Exposed hydrophobic side chains lie among acidic and basic ones at this site, so a binder has to cover greasy surface without burying a charge or polar group unpaired. The target is an HTH araC/xylS-type domain-containing protein from Sorangium cellulosum, and the binder was an antibody Fv. All structures and binding changes here were computed, not measured.

Target sequence: MDQEGIARSLGMSTRSLQRALKDLGTSFTAQLDEARRGKALDLVRRRDLALQEIAFLLGYVETRHFYRSFRRWTGTTPGEYRRTSVR

Starting design: VH: QVQLVQSGAEVKKPGSSVKVSCKASGGSFSNLSVSWVRQAPGQGLEWMGGIFPTYGVTNYAQKFQGRVTITADESTSTAYMELSSLRSEDTAVYYCARRPTLSGSSSGGDGYSLGIWGQGTTVTVSS VL: QSALTQPASVSASPGQSITISCTGTSSDIGDDDLVSWYQQHPGKAPKLLIFDDSNRPSGVSHRFSGSKSGNTASLTISGLQAEDEADYYCSSDGGSFEHVFGTGTKVTVL

Computed backbone of the complex, before any changes:
């Protein structure tokens, strides 16, 4: 069933269906990012975990994507954050 | 100090499966991953996969995807590696390994290094 | 996932210094990847020599040093001794919770 058929069965225009799906995708992405951020800050303080293991536990396929996200969240790398933490 | 003790040598026929155990003693098993690495005679080291026992999550090298199953039992501090559909080229020494514990710290640095190794389990696949 | 490239063998006389190279692609050995080095004597399990590019675990001789530049990591053994005759492997973090080993280098002490 194509998008036109799905929209018809829901009583929507195809444009309205596409916009609704985009909005749901955007909200899911934002919620995923926030959940990852909270967990990442806790896990990075755990000295018993390697940084690539943390990336894996957070659902990243590649460690560099975790590093990019972490730099965006905190302004620094996970390794530097870990080393400069007073705790 | 943590020690990893593996099950004994095995001789297997092609097409069968082998399950190697790796028991941790003298330290905590949880919160640390366990990796499996093999080495064919005269060849280099090859990472097969690993498991986080506490989280029950695994990752496998693409080469072994579909043939390897790695499990763990936290209550006995034992990890297992099962390799199915054995062929002669699976003849190797199979090691379990995990991150080291640094002096005065539970950390093994930032990277994924393997500082604590089992003694190895020789698996021979022959007709 | 390809193996990291190492020379097949290196030899030198006692007291000399040697350097073993470990080369990968930018995705195997880049700025964000951390390299480890292992020593393996015949019939024995590997022993961790270097972690996080250049750090030595407790109990590892200061004669071993590691470095990384570009897509190449290097292990230097200074003051070569007979007991250093062994196989040496580098490794890197290939992806999250993955591990890529080098091809291995046999070191012979002449």
């Amino acid at each position: 069933m194509d998008q036109e058929g799905i929209a018809r069965s829901l009583g929507m225009s195809t444009r309205s269906l596409q916009r609704a799906l985009k909005d749901l995708g955007t909200s899911f992405t934002a919620q995923l990012d926030e959940a990852r951020r909270g967990k990442a800050l806790d896990l990075v303080r755990r000295r018993d975990l390697a940084l690539q293991e943390i990336a894996f536990l957070l659902g990243y396929v590649e460690t560099r994507h975790f590093y990019r996200s972490f730099r965006r969240w905190t302004g620094t790398t996970p390794g530097e954050y870990r080393r400069t933490s007073v705790r | 100090q943590v020690q990893l003790v593996q099950s004994g040598a095995e001789v297997k026929k092609p097409g069968s499966s082998v399950k190697v155990s790796c028991k941790a003693s003298g330290g905590s098993f949880s919160n640390l991953s366990v990796s499996w690495v093999r080495q064919a005679p005269g060849q280099g080291l090859e990472w097969m996969g690993g498991i986080f026992p506490t989280y029950g999550v695994t990752n496998y090298a693409q080469k072994f995807q579909g043939r390897v199953t790695i499990t763990a039992d936290e209550s006995t501090s034992t990890a297992y590696m099962e390799l199915s559909s054995l062929r002669s080229e699976d003849t190797a020494v199979y090691y379990c390994a995990r991150r080291p514990t640094l002096s005065g710290s539970s950390s093994g640095g930032d990277g994924y290094s393997l500082g604590i190794w089992g003694q190895g389990t020789t698996v021979t696949v022959s007709s | 996932q390809s193996a990291l490239t190492q020379p097949a063998s290196v030899s030198a006389s006692p007291g000399q210094s040697i350097t073993i190279s470990c080369t990968g692609t930018s995705s195997d050995i880049g700025d964000d990847d951390l390299v480890s080095w292992y020593q393996q004597h015949p019939g024995k399990a590997p022993k961790l020599l270097i972690f996080d590019d250049s750090n030595r675990p407790s109990g590892v001789s200061h004669r071993f040093s590691g470095s990384k530049s570009g897509n190449t990591a290097s292990l230097t053994i200074s003051g070569l001794q007979a007991e250093d005759e062994a196989d040496y492997y580098c490794s890197s973090d290939g992806g999250s919770f993955e591990h890529v080993f080098g091809t291995g280098t046999k070191v012979t002490v002449l």

Numbering runs sequentially along each chain. Binder residues are marked HC (heavy chain) or LC (light chain), and unmarked residues are the target's.

## Step 1: HC 111 and LC 32

The first step combined HC Gly111→Met/LC Asp32→Ile. The glycine had grazed Ala50, and the aspartate had rested against Tyr67. The predicted effect on affinity was detrimental, and the starting design remained the working design. No reliable pose emerged. Methionine may have crowded the CDR-H3 loop, though either substitution could have been responsible.

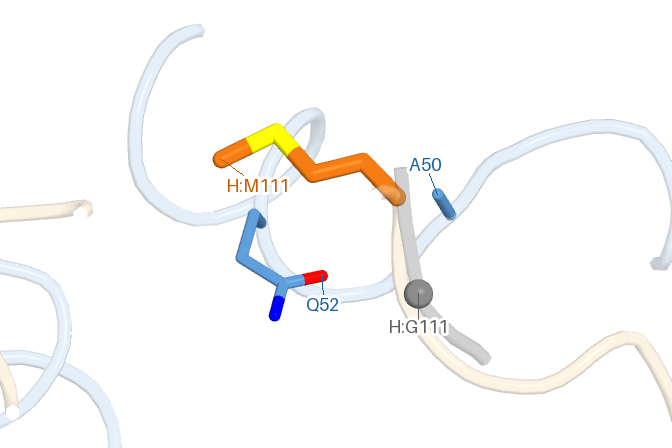
HC Gly111→Met near Ala50 and Gln52, with the old side chain gray, the new one orange and target residues blue. Only one of the repeated predictions is pictured each time, with dashes for its possible hydrogen bonds; only those that persist from model to model count as bonds in the text.

## Step 2: HC 106 and 110

Next came HC Ser106→Asp/Asp110→Gly. The serine had brushed Arg47, while the aspartate had packed against Leu51, hydrogen-bonded to it backbone to backbone, and formed salt bridges with Arg82 and Arg83. The variant's predicted affinity trailed that of the working design. Its placement was uncertain; glycine may have loosened an anchoring stretch of loop.

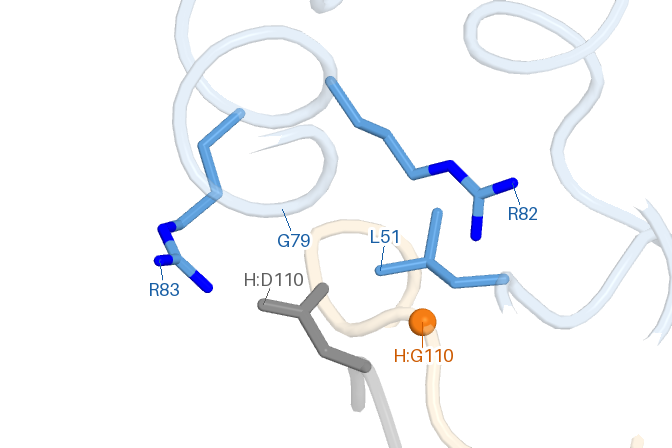
HC Asp110→Gly with Leu51, Gly79, Arg82 and Arg83.

## Step 3: LC 32 and 94

In LC Asp32→Tyr/Gly94→Asn, the aspartate had lain against Tyr67 and the glycine had lacked a lasting contact. With both in place, predicted binding rose, and this became the working design. LC Tyr32 also packed against Tyr67, while LC Asn94 found no steady partner. An aromatic ring probably suited that neighbor better than a carboxylate, although the asparagine may have helped shape its own loop.

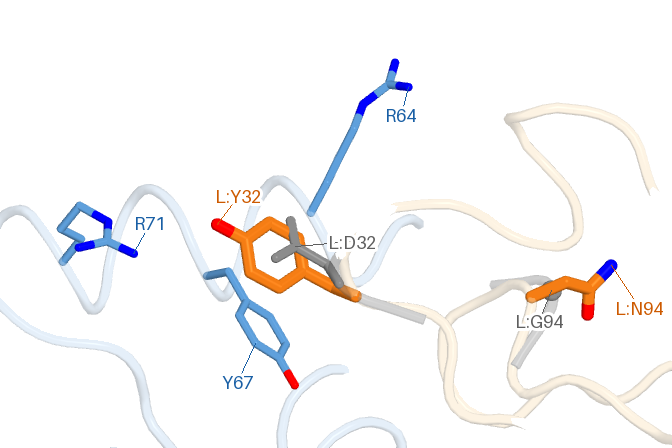
LC Asp32→Tyr/Gly94→Asn with Arg64, Tyr67 and Arg71.

## Step 4: HC 99 and LC 96

This step tried HC Arg99→Lys/LC Ser96→Gln. The arginine had hydrogen-bonded to the Asp48 backbone and touched Ala50. The serine had met Phe56 and bonded to the backbones of Tyr60 and Val61. The modelled effect on affinity was strongly detrimental, with no dependable pose. Lysine kept the charge but perhaps missed arginine's bonding geometry, and glutamine may have been too long.

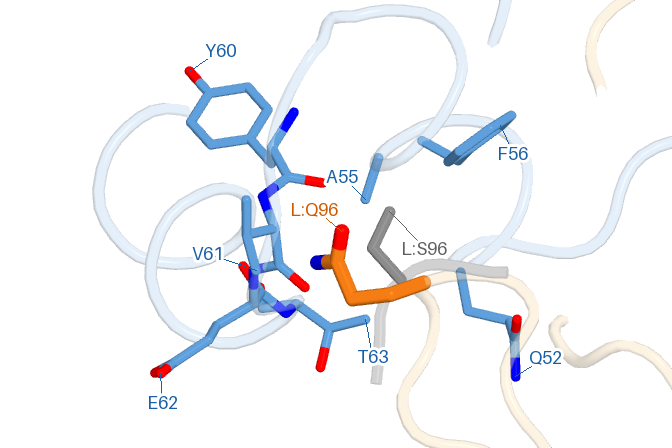
LC Ser96→Gln, overlaid on the earlier pose, with Phe56, Tyr60 and Val61.

## Step 5: HC 52 and LC 96

HC Phe52→Leu/LC Ser96→Phe replaced that same serine and a ring that had covered Glu53, Phe56 and Leu57. Expected affinity fell far short of the working design's. HC Leu52 no longer reached Phe56, and HC Asn59 lost it too. LC Phe96 touched Phe56 and Val61 but lacked the serine's hydrogen bonds, so the new packing apparently could not repay the losses.

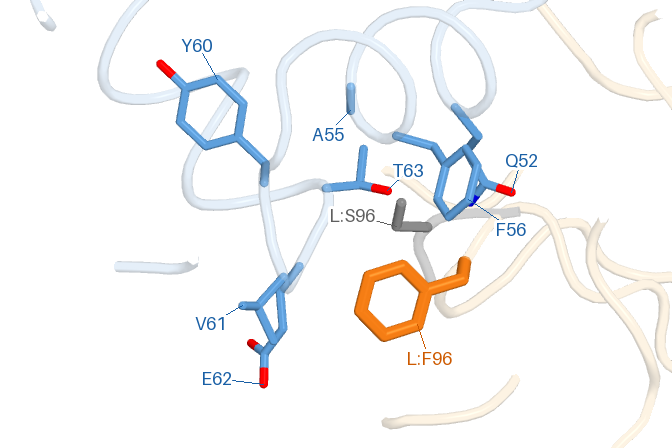
LC Ser96→Phe with Phe56, Tyr60 and Val61.

## Step 6: HC 110 and LC 93

HC Asp110→Asn/LC Asp93→Thr removed two negative charges, the first paired with Arg82 and Arg83, the second hydrogen-bonded to Gln52. Computed binding rose, and the pair was carried forward. HC Asn110 kept its hold on Leu51 and hydrogen-bonded to Arg82, while LC Thr93 simply packed against Gln52. HC Phe52 also reached Leu49. The salt bridges proved dispensable, perhaps because neutral groups cost less to strip of water.

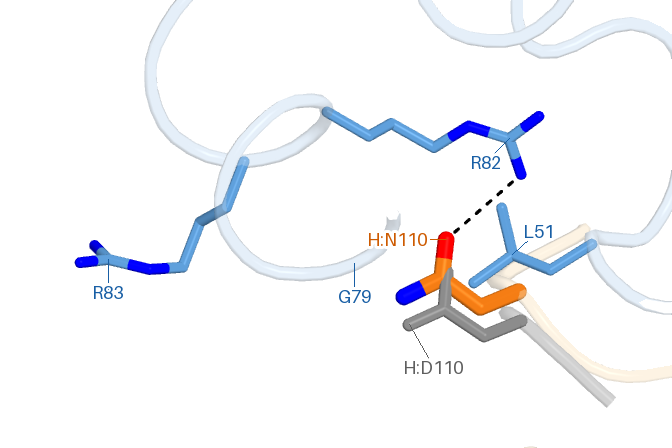
HC Asp110→Asn with Leu51, Gly79, Arg82 and Arg83.

## Step 7: HC 32 and 109

Before HC Leu32→Val/Gly109→Tyr, the leucine had leaned on Asp48 and the glycine had skimmed Arg82. The predicted effect on affinity was very unfavorable. The shorter valine lost Asp48. HC Tyr109 bonded through its backbone to Leu51 and Arg82, but HC Phe52 and HC Asn59 left Phe56, and HC Val57 left Leu57. Uncovering that hydrophobic patch probably outweighed the new bonds.

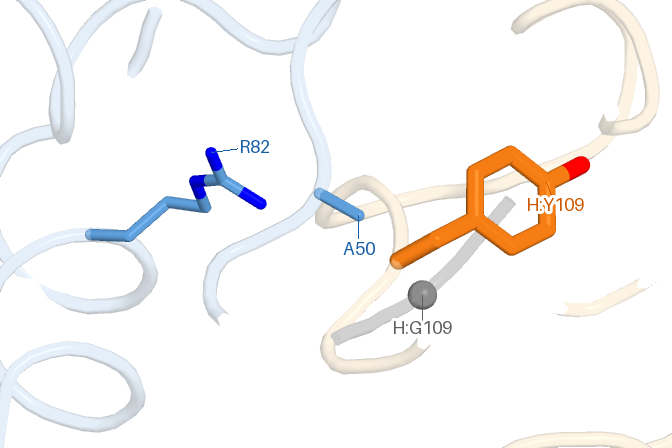
HC Gly109→Tyr with Ala50 and Arg82, the old binder overlaid on the new pose.

## Step 8: HC 110 and 112

HC Asn110→Met/Tyr112→His altered the asparagine beside Leu51 and Arg82 and a tyrosine resting on Glu53. Modelled affinity lagged far behind the working design's. Methionine retained Leu51 and added a backbone bond to Gln52, and histidine still met Glu53. However, the hydrogen bonds from HC 110 to Arg82 and from LC Asp33 to Gln52 disappeared, which may explain the decline.

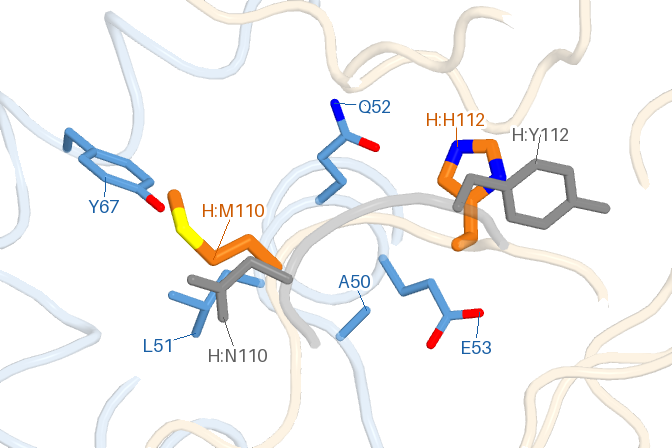
HC Asn110→Met/Tyr112→His with Leu51, Gln52 and Glu53, the old binder overlaid on the new pose.

## Step 9: HC 32 and 99

In HC Leu32→Pro/Arg99→Leu, both original residues had engaged Asp48, the arginine also lying along Leu49 and Ala50, close to the like charge of Arg82. Predicted binding fell sharply, and the complex could not be modelled confidently. Leucine removed the charge repulsion but could not supply the side-chain hydrogen bond, and proline may have distorted CDR-H1.

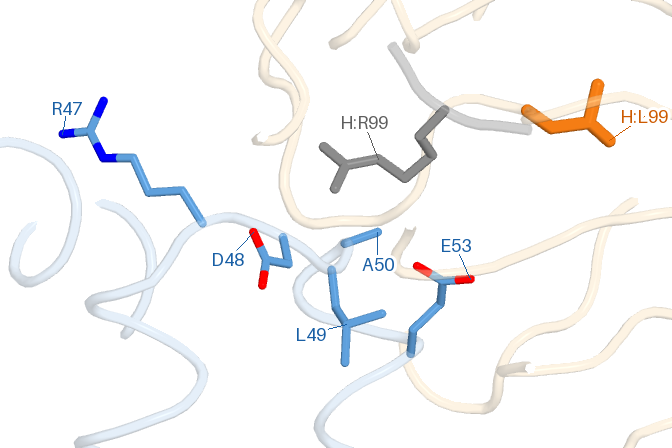
HC Arg99→Leu, overlaid on the earlier pose, with Asp48, Leu49 and Ala50.

## Step 10: HC 32 and 52

HC Leu32→Val/Phe52→Glu changed the leucine at Asp48 and the ring spanning Leu49, Glu53, Phe56 and Leu57. The expected effect on affinity was severely detrimental. No credible pose resulted. A carboxylate among hydrophobic residues and beside Glu53 was a likely liability, though the valine had also appeared in the poorly ranked variant of step 7.

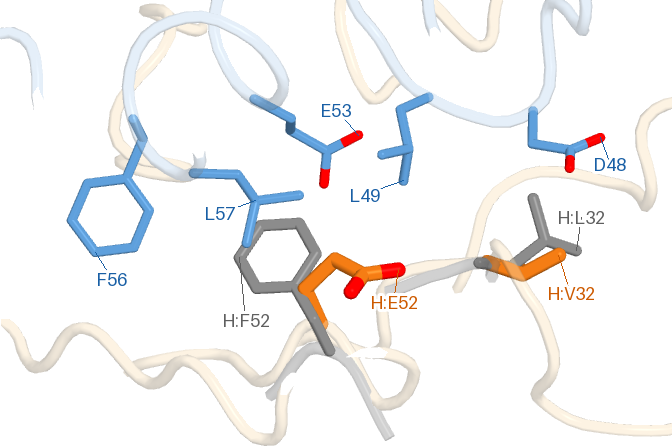
HC Leu32→Val/Phe52→Glu, overlaid on the earlier pose, with Asp48, Leu49, Glu53, Phe56 and Leu57.

## Step 11: HC 99 and 112

HC Arg99→Phe/Tyr112→Gly replaced the arginine bonded to Asp48 and the tyrosine against Glu53. Computed affinity was far below the working design's. The binder found no well-defined position, plausibly because phenylalanine offered no hydrogen-bond donor and glycine left the loop more flexible.

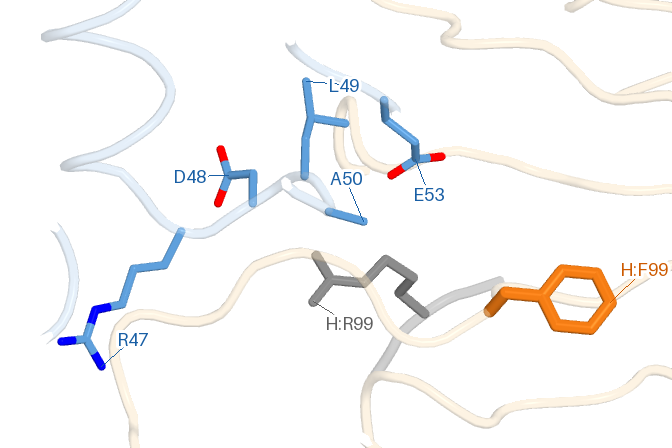
HC Arg99→Phe, overlaid on the earlier pose, with Asp48, Leu49 and Ala50.

## Step 12: HC 52 and 59

Both residues exchanged in HC Phe52→Tyr/Asn59→His had contacted Phe56. Predicted binding stayed about level, and the working design was retained. Tyrosine preserved the ring's packing and added a hydrogen bond to Glu53, while histidine still touched Phe56. HC Asn31 and HC Leu32 lost contact with Asp48, perhaps cancelling any gain.

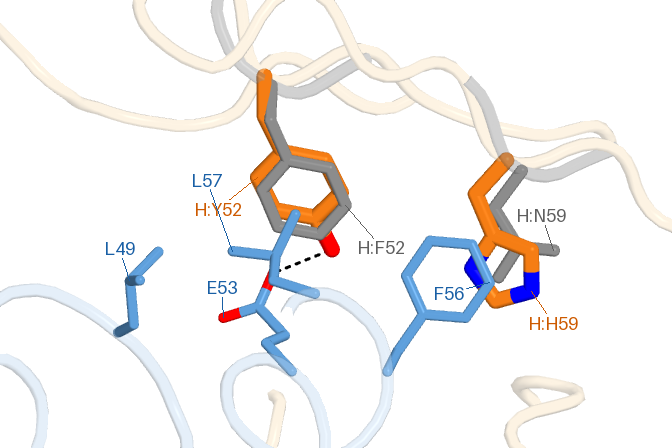
HC Phe52→Tyr/Asn59→His with Leu49, Glu53, Phe56 and Leu57.

## Step 13: HC 99 and LC 33

HC Arg99→Tyr/LC Asp33→Thr changed residues that had hydrogen-bonded to the Asp48 backbone and to Gln52, respectively. The modelled effect on affinity was heavily detrimental, without a trustworthy pose. Tyrosine can donate a hydrogen bond, but its rigid ring probably could not follow the arginine's path, and threonine may have fallen short of Gln52.

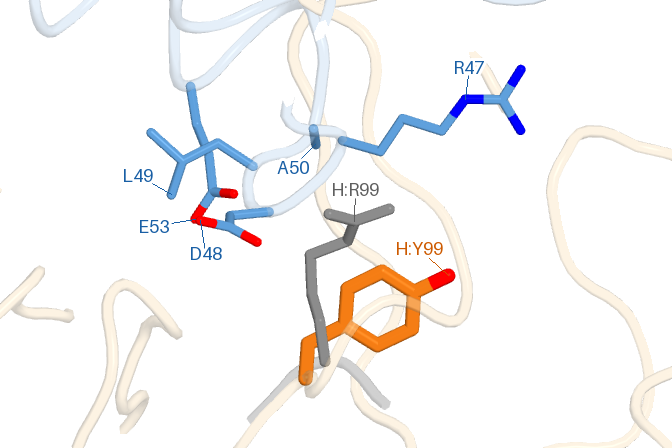
HC Arg99→Tyr, overlaid on the earlier pose, with Asp48, Leu49 and Ala50.

## Step 14: HC 33 and 57

In HC Ser33→Val/Val57→Met, the serine had hydrogen-bonded to Glu53 and the valine had sat against Phe56 and Leu57. Expected affinity trailed the working design's by a wide margin. The binder shifted: HC Val33 only grazed Glu53, HC Met57 kept just Phe56, and CDR-H1 left Asp48. Losing the hydroxyl may have prompted this rearrangement, in which HC Arg99 paired with Glu53 instead.

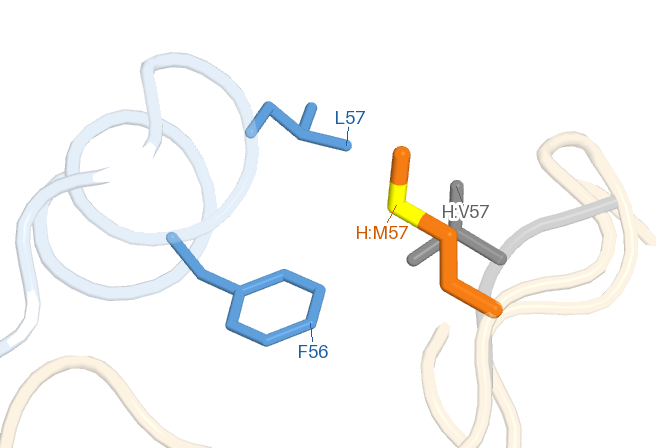
HC Val57→Met with Phe56 and Leu57.

## Step 15: HC 59 and 112

HC Asn59→Pro/Tyr112→Phe altered residues lying against Phe56 and Glu53, respectively. Predicted binding dropped steeply. Both contacts survived, but LC Tyr32 lost Thr63 and LC Asp33 lost its bond to Gln52. The local contacts did not explain this, though proline may have strained its strand.

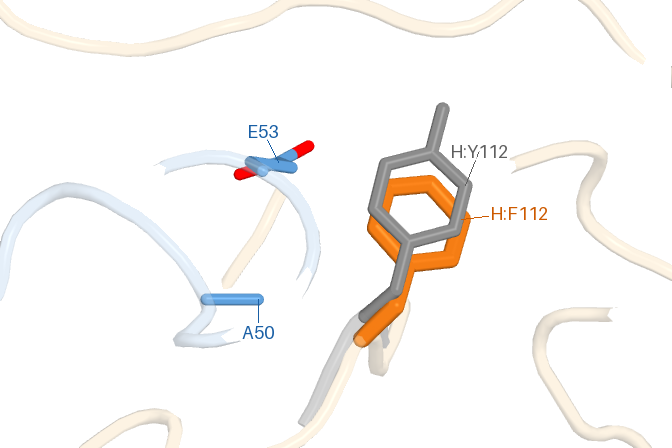
HC Tyr112→Phe with Ala50 and Glu53.

## Step 16: HC 112 and 114

In HC Tyr112→Leu/Leu114→Phe, the tyrosine had packed against Glu53 and the leucine had made no persistent target contact. The predicted effect on affinity was beneficial, and this became the working design. HC Leu112 only brushed Ala50 and Glu53, and HC Phe114 stayed clear of the target. LC Gly95 gained a backbone hydrogen bond to Thr63, while HC Val57 left Phe56. The benefit was probably indirect, perhaps from repacking within the antibody.

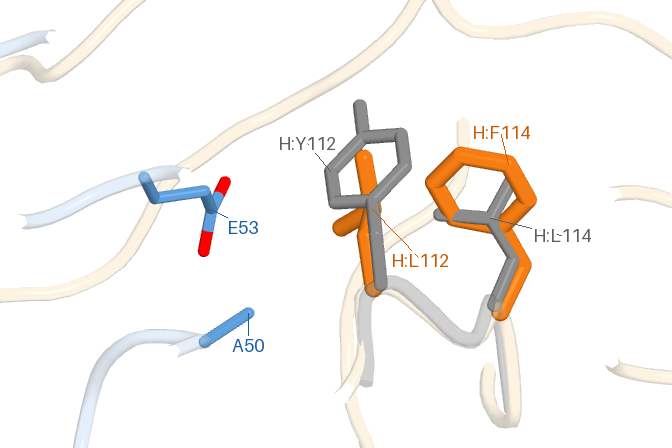
HC Tyr112→Leu/Leu114→Phe with Ala50 and Glu53, the old binder overlaid on the new pose.

## Step 17: LC 32 and 33

LC Tyr32→Lys/Asp33→Ala replaced a ring by then lying across Thr63, Arg64 and Tyr67, and the aspartate bonded to Gln52. Computed affinity trailed that of the working design. Lysine made no stable contact, possibly repelled by Arg64, and alanine scarcely reached Gln52. Either loss could have accounted for the result.

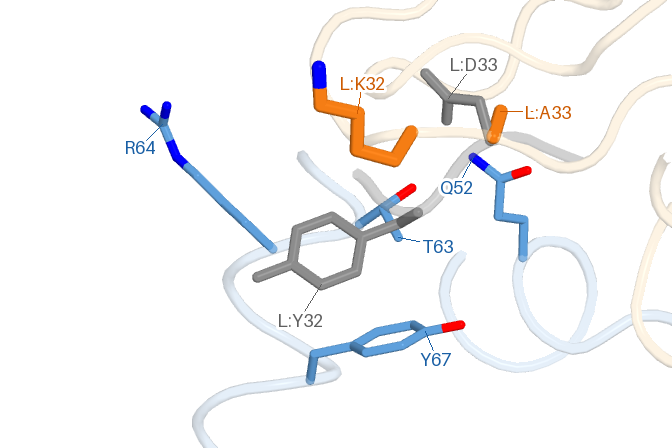
LC Tyr32→Lys/Asp33→Ala with Gln52, Thr63, Arg64 and Tyr67.

## What the target wants

The best design came from step 16 and carried HC Asp110→Asn/Tyr112→Leu/Leu114→Phe and LC Asp32→Tyr/Asp93→Thr/Gly94→Asn. Its interface was confidently modelled, and its predicted binding far exceeded that of the start.

Final design: VH: QVQLVQSGAEVKKPGSSVKVSCKASGGSFSNLSVSWVRQAPGQGLEWMGGIFPTYGVTNYAQKFQGRVTITADESTSTAYMELSSLRSEDTAVYYCARRPTLSGSSSGGNGLSFGIWGQGTTVTVSS VL: QSALTQPASVSASPGQSITISCTGTSSDIGDYDLVSWYQQHPGKAPKLLIFDDSNRPSGVSHRFSGSKSGNTASLTISGLQAEDEADYYCSSTNGSFEHVFGTGTKVTVL

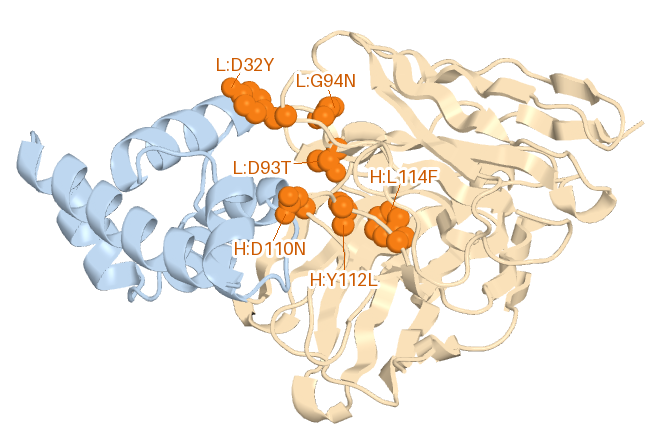
The final complex, with the target pale blue, the binder pale orange and the substituted side chains as orange spheres.

Because substitutions came in pairs, the preferences of single positions remain inferences. The predictions favor aromatic cover for the hydrophobic patch: phenylalanine or tyrosine at HC 52 over Leu49, Phe56 and Leu57, supported by HC Tyr55 on Leu57 and LC Phe97 on Phe56, neither of which was varied. They also favor tyrosine at LC 32 against Tyr67, and leucine at HC 32 against Asp48.

Around that packing, they favor well-placed polar groups: HC Arg99 at the Asp48 backbone, HC Ser33 at Glu53, HC Asn110 at Leu51 and Arg82, and LC Asp33 at Gln52 with a neutral LC Thr93 alongside. Leucine at HC 112 was favored together with phenylalanine at HC 114.

The changes to avoid, by these predictions, are replacing HC Arg99, putting a smaller or acidic residue at HC 52, enlarging LC Ser96, and introducing proline at HC 32 or HC 59. New hydrogen bonds did not make up for uncovering Phe56 and Leu57.